The binder, a nanobody, covers a patch of bacterial thioredoxin where a stretch of β-strand lies beside helices, offering hydrophobic side chains, backbone groups and a few charges.

Target sequence: MSSIVELTKDSFQEAITPDNTLIVDFWAPWCGPCRGFAPVFEQAAEQNPDVTFAKVNTDVEQELAGALGIRSIPTLMVFREQVLLFSQPGALSAGQLDELLEKIKAVDMAKVHQEIAAAQDGSEK

Starting binder sequence: EVQLVESGGGLVQPGRSLTLSCAASGFEVDVFYMGWYRQAPGKQRELVAAIQFLATEYADSVKGRFTISRDNAKNSIYLQMNSLRPEDTALYYCARTTYGLSRAITVWGQGTQVTVSS

Modelled complex:
Amino acid sequence: MSSIVELTKDSFQEAITPDNTLIVDFWAPWCGPCRGFAPVFEQAAEQNPDVTFAKVNTDVEQELAGALGIRSIPTLMVFREQVLLFSQPGALSAGQLDELLEKIKAVDMAKVHQEIAAAQDGSEK
Amino acid sequence: EVQLVESGGGLVQPGRSLTLSCAASGFEVDVFYMGWYRQAPGKQRELVAAIQFLATEYADSVKGRFTISRDNAKNSIYLQMNSLRPEDTALYYCARTTYGLSRAITVWGQGTQVTVSS
């Protein structure tokens, strides 16, 4: 519980670093499925200390949620090394969240960064 | 290194079915946003269907007729196209999209032609 970071429009960008994996739960207090997902998210945070778990309260952070295109809640986003790898609405089960995190950790980020760099060079030509 | 190779296109009669395949290499498809896009002559490329992890989405024009799927063991995605219409005639592309902080980066296949004609 205490390890989950609350993010705002002012702190969101700073939470995305070149060295981390950040998973963000976009939620609101009125959202029943969000409340059902909260314990799953909290347990995953305890079991994955190498991943930063964060929440954004979309009722408070309407501008941030709008800028990120959040249209339904809960929505999960996963950033790894400043690349958005995953963004999907819906709550996950504990097993599904475990599987997602395993797959995110298995991504060859060196290749991803090389592809991003190559695309930027090609587009400027 | 990253490559997407589409196959399965062809000439078919209206009302028939085709399955398109996209074999990926250089990355694992299972967590990435993967999509099928199409471009008819003189038109802009449009999203047909996309899949990421457990979620799928479809263009309105193909809902109920087309199904996207993923086979992680074959590192491939598929597009099952049923009840084909002449309006589905297009070059179909497989694509992977990732988002850096500044913009989206999309890797495209070369495309496979689907022609629906009597």

All structures and effects on binding described here are inferred by computation, not observed in experiments. Residues are numbered sequentially along each chain, without an antibody numbering scheme.

## Trial 1: V31→Y

What does V31→Y do in CDR1, where the binder's valine rests against target K103 and I104?

Predicted affinity falls sharply, and the edit is dropped. The variant cannot be placed reliably on the target, perhaps because tyrosine's ring is too large for the space beside this helix.

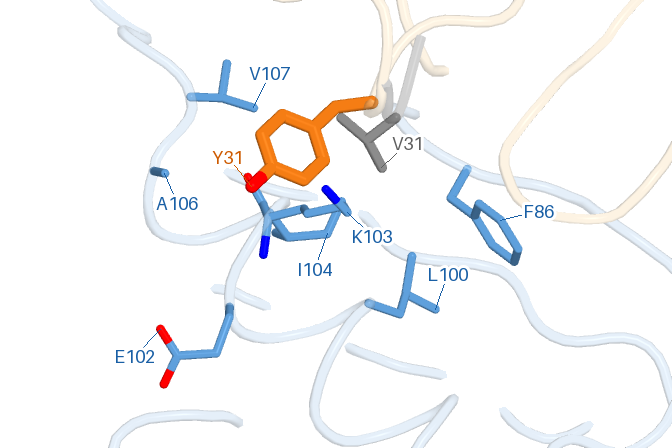
V31→Y laid onto the earlier design's pose, with the old side chain gray, the new one orange and target residues, including L100, K103 and I104, blue. These views use one predicted model apiece and draw its polar contacts as dashes; some don't hold up in repeat predictions, and the text doesn't count them.

## Trial 2: R96→F

In CDR3, binder R96 forms a salt bridge with target E115, so what follows from R96→F?

The variant is predicted to bind worse and is set aside. Its position on the target is uncertain, but phenylalanine cannot pair with a negative charge, which probably accounts for the loss.

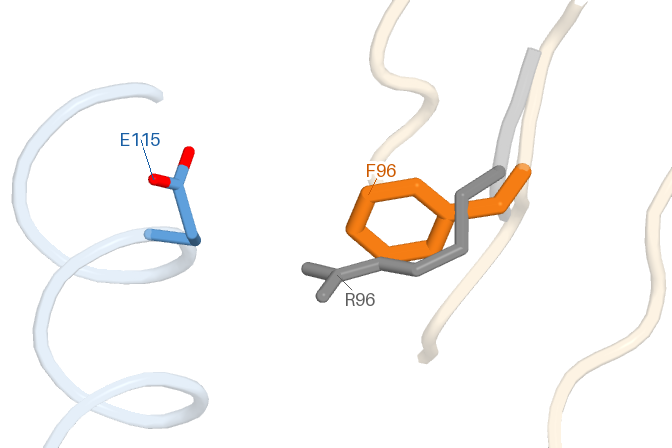
R96→F beside target E115.

## Trial 3: A55→Q

How does A55→Q fare in CDR2, where the binder's alanine touches target Q88?

It is predicted to bind better and becomes the best design so far. Glutamine also lies against Q88, while binder L101 loses contact with target I16. The longer polar side chain may suit its polar neighbor, though the contacts do not clearly explain the gain.

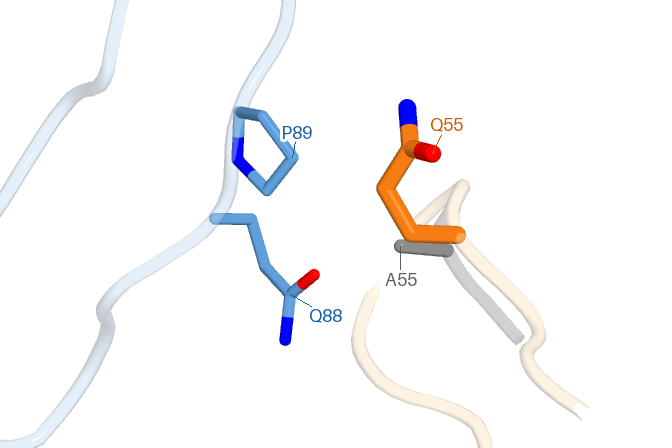
A55→Q with target Q88 and P89.

## Trial 4: D30→H

What happens with D30→H, which replaces a CDR1 aspartate that lies against target K103 and forms a salt bridge with it?

This is expected to be a much weaker binder, so D30 stays. No dependable bound arrangement emerges. Histidine is mostly neutral and is probably a poor partner for the positive lysine.

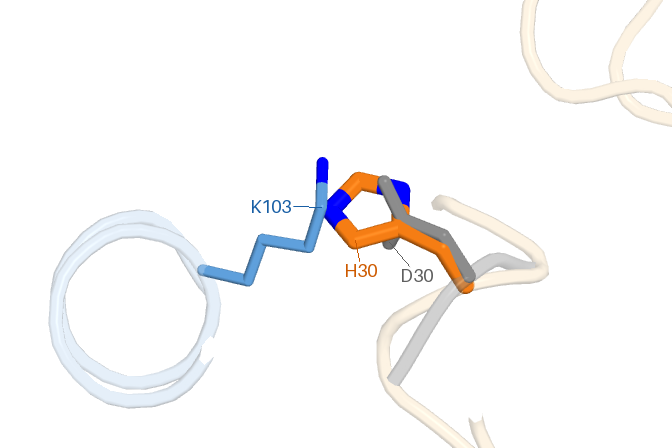
D30→H laid onto the earlier design's pose, next to target K103.

## Trial 5: F32→W and Y33→Q

Binder F32 sits against target V107 and V112, and binder Y33 grazes target Q88. What comes of making F32→W and Y33→Q together?

Predicted affinity falls steeply, and neither edit is kept. The modelled complex is too uncertain to show new contacts. Tryptophan may crowd the valines, or losing tyrosine may unsettle CDR1, but the trial cannot separate these effects.

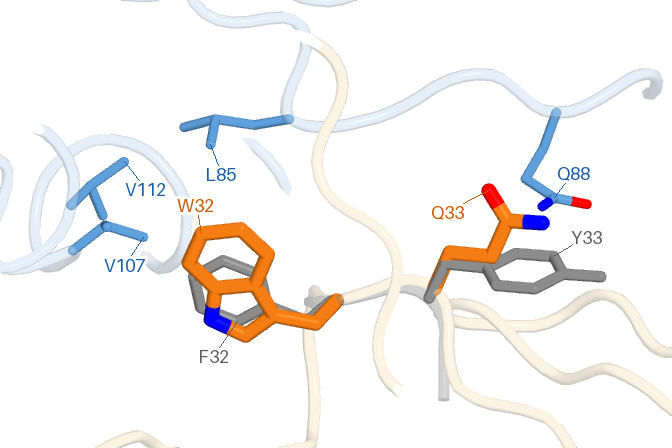
F32→W and Y33→Q with target L85, Q88, V107 and V112.

## Trial 6: F32→M and Q52→E

Binder Q52 hydrogen-bonds to target Q88 and the backbone of L85, and leans on F86 and Q88. What if Q52→E is combined with F32→M, which replaces the ring touching target V107 and V112?

The pair is predicted to bind far more weakly and is discarded. There is no trustworthy placement to inspect. Glutamate lacks glutamine's hydrogen-bond donor and methionine lacks phenylalanine's flat face, so either edit could be responsible.

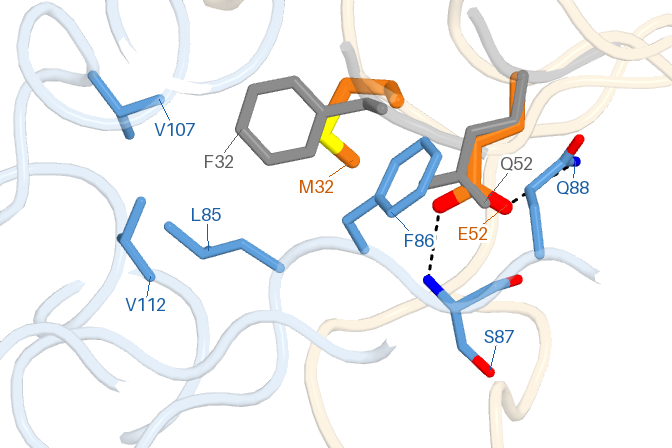
Q52→E and F32→M with target L85 through Q88, V107 and V112.

## Trial 7: Q52→M

How does Q52→M behave alone, removing the binder amide that bonds to target L85 and Q88?

It is predicted to bind much worse, and Q52 remains. The variant finds no convincing position on the target. Methionine is similar in size but cannot replace those hydrogen bonds, suggesting that filling this space is not enough.

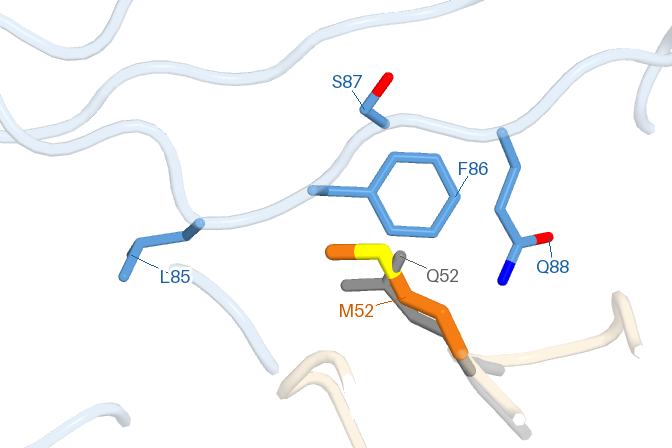
Q52→M beside target L85, F86, S87 and Q88.

## Trial 8: V31→L

What about V31→L, which slightly enlarges the binder side chain touching target K103 and I104?

Predicted affinity falls, though less than with tyrosine, and valine is retained. The bound geometry is again uncertain. Leucine is also hydrophobic, so its extra length or different branching is the likely difficulty.

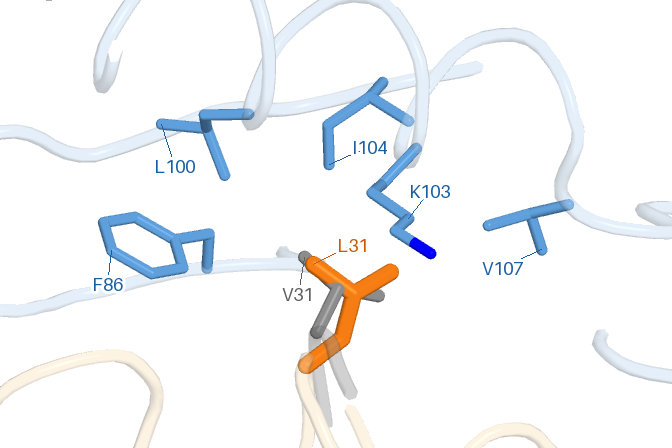
V31→L among target F86, L100, K103, I104 and V107.

## Trial 9: G26→P and Y99→P

Binder G26 only brushes target K111, while binder Y99 rests on target L84 and shares a backbone-to-backbone hydrogen bond with it. What do G26→P and Y99→P do together?

The result is expected to be a far weaker binder, and both edits are dropped. Its contacts cannot be read with confidence. Proline has no backbone NH and restricts the chain's shape, so it could disrupt the pairing with L84, distort CDR1, or both.

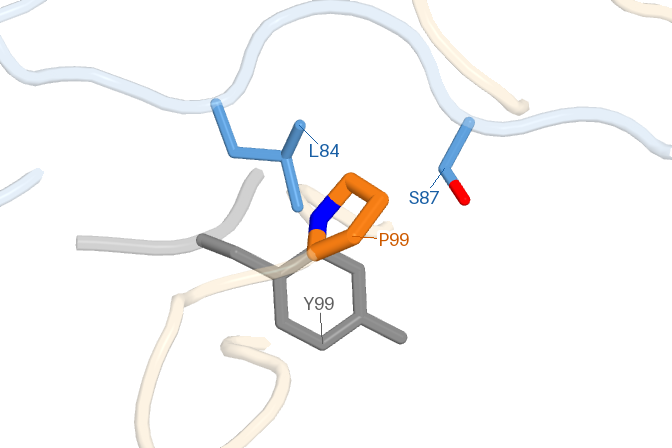
Y99→P near target L84 and S87.

## Trial 10: Q55→A and Y99→R

What happens when Q55→A replaces the glutamine touching target Q88, and Y99→R replaces the tyrosine paired with target L84?

The variant is predicted to bind more tightly and becomes the best design so far. A55 still touches Q88, and R99 preserves both the packing and the backbone bond with L84. Binder Q52 also gains a hydrogen bond to the backbone of target S87, which may contribute.

With alanine restored, this design differs from the start only by Y99→R. Arginine therefore accounts for the gain over the start, although the effect of Q55→A alongside it is unknown.

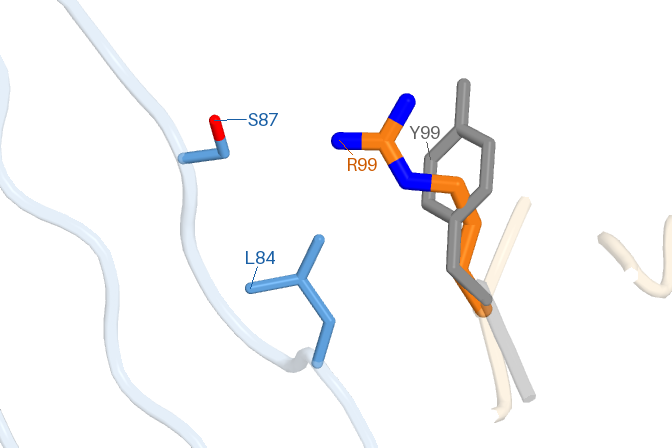
Y99→R near target L84 and S87.

## Trial 11: D30→W

How does the binder respond to D30→W, which puts a large aromatic group in place of the aspartate paired with target K103?

Predicted affinity falls a long way, so aspartate stays. As with histidine, no reliable complex is obtained. Both replacements remove the negative charge and add bulk, which points to the salt bridge without ruling out crowding.

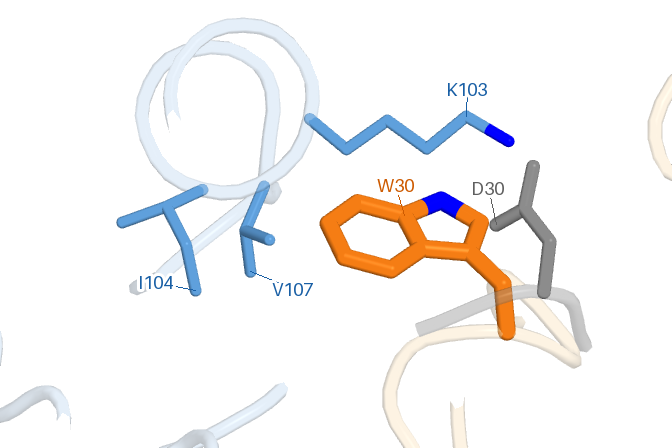
D30→W with target K103, I104 and V107.

## Trial 12: G100→T

What is the effect of G100→T in CDR3, where the binder's glycine scarcely reaches target Q82?

Predicted affinity rises greatly, making this the best design so far. Threonine itself only skims target Q82, V83, L84 and I116. Elsewhere, binder V2 gains contact with target E115, binder F53 regains contact with target K103, and binder L101 shifts from target Q82 to Q13. Replacing flexible glycine with a β-branched residue may steady the loop and adjust how the whole binder sits.

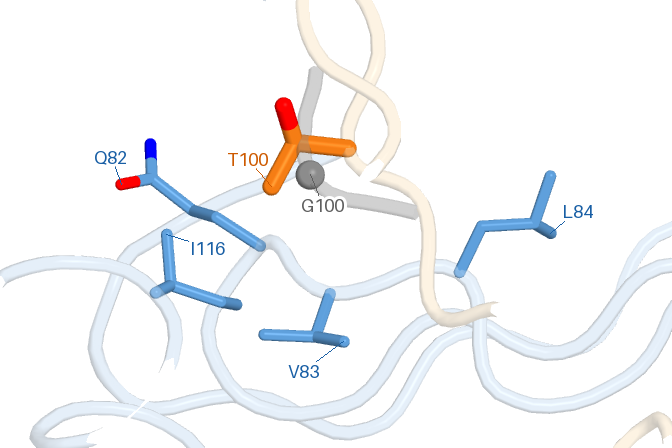
G100→T with target Q82, V83, L84 and I116.

## Trial 13: F53→N

Binder F53 nestles among target F86, L92, Q96, E99, L100 and K103. What does F53→N change?

The design is predicted to bind much more weakly, and the edit is not kept. Asparagine holds on to F86 alone, and binder Q52 loses its bond to the backbone of target S87. A small polar side chain probably cannot fill the largely hydrophobic space between strand and helix.

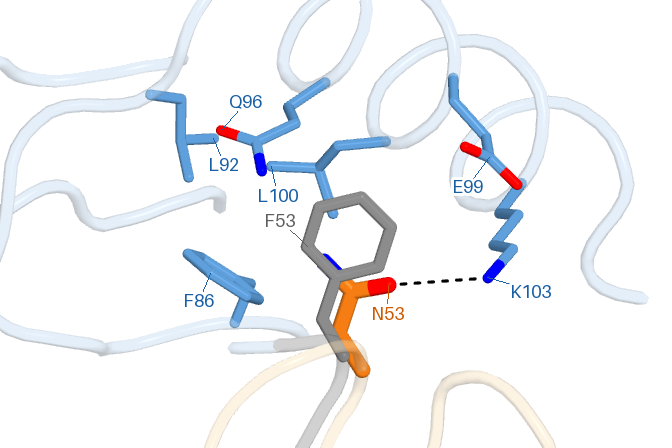
F53→N among target F86, L92, Q96, E99, L100 and K103.

## Trial 14: V31→I and I105→W

With binder V31 against target K103 and I104, and binder I105 against target I116 and A119, what do V31→I and I105→W bring?

Predicted affinity is about the same, and neither edit is carried forward. I31 touches target L100 and K103, while W105 keeps the old residue's partners. Isoleucine may be tolerated at position 31 because it is β-branched like valine, though opposing effects of the two edits could also cancel.

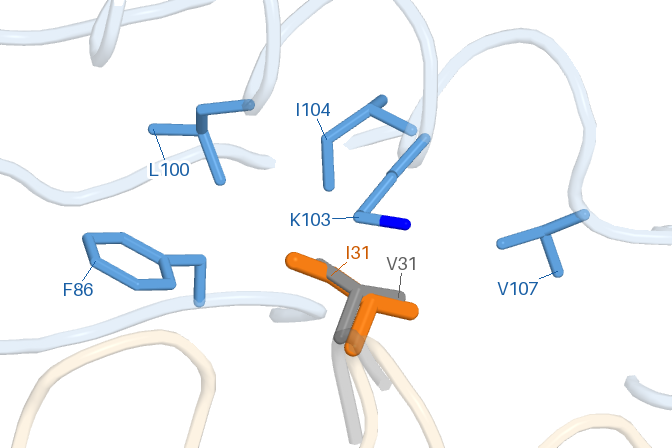
V31→I among target F86, L100, K103, I104 and V107.

## Trial 15: A55→T

What does A55→T do where the binder's alanine meets target Q88?

The variant is predicted to bind about as well, so alanine stays. Threonine touches the same target residue. It may lack the reach that seemed to help glutamine, but that edit was made in a different background, and the contacts do not settle the matter.

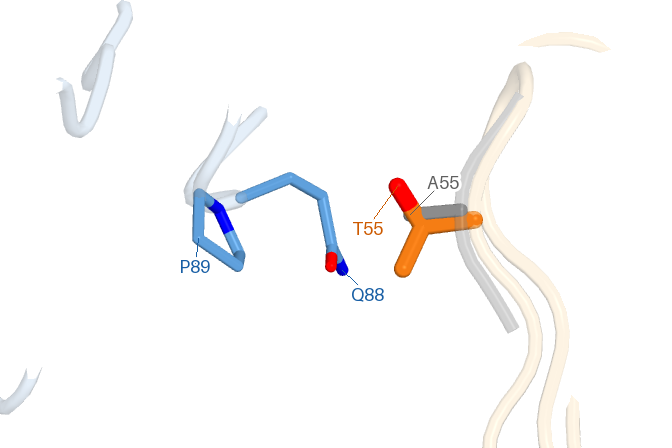
A55→T with target Q88 and P89.

## The best design overall

The design from trial 12 ranks highest. It differs from the start by Y99→R and G100→T, is predicted to bind far better, and has a confidently modelled interface.

Its sequence: EVQLVESGGGLVQPGRSLTLSCAASGFEVDVFYMGWYRQAPGKQRELVAAIQFLATEYADSVKGRFTISRDNAKNSIYLQMNSLRPEDTALYYCARTTRTLSRAITVWGQGTQVTVSS

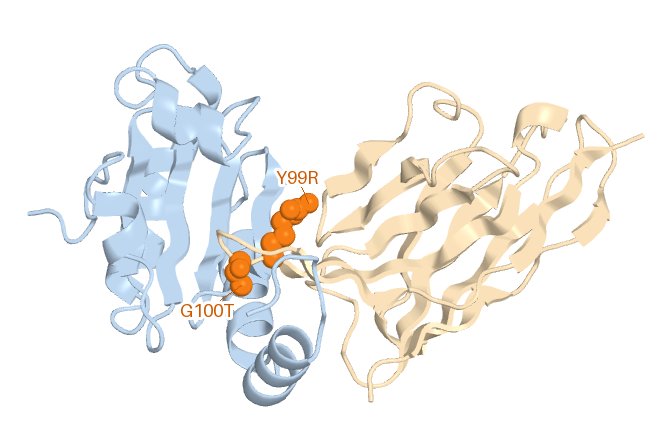
The whole final complex, with the target pale blue, the binder pale orange and the side chains from Y99→R and G100→T as orange spheres.

## What does this target want from a binder?

In CDR2, the predictions favor a large hydrophobic ring at binder position 53, between the target's strand and helix, and a glutamine at 52 to hydrogen-bond along the strand. They also favor complementary charges, with binder D30 facing target K103 and binder R96 facing target E115. A compact, β-branched side chain appears to suit position 31. Phenylalanine at 32 covers target V107 and V112, though it is never edited alone.

In CDR3, the favored combination is arginine at 99, its backbone paired with target L84, and threonine at 100. Binder position 55 is more permissive, and 105 may be too.

The predictions argue against removing the salt bridges, placing leucine or tyrosine at 31, giving up the amide at 52, or making 53 small and polar. Prolines at 26 and 99 are also disfavored, at least together.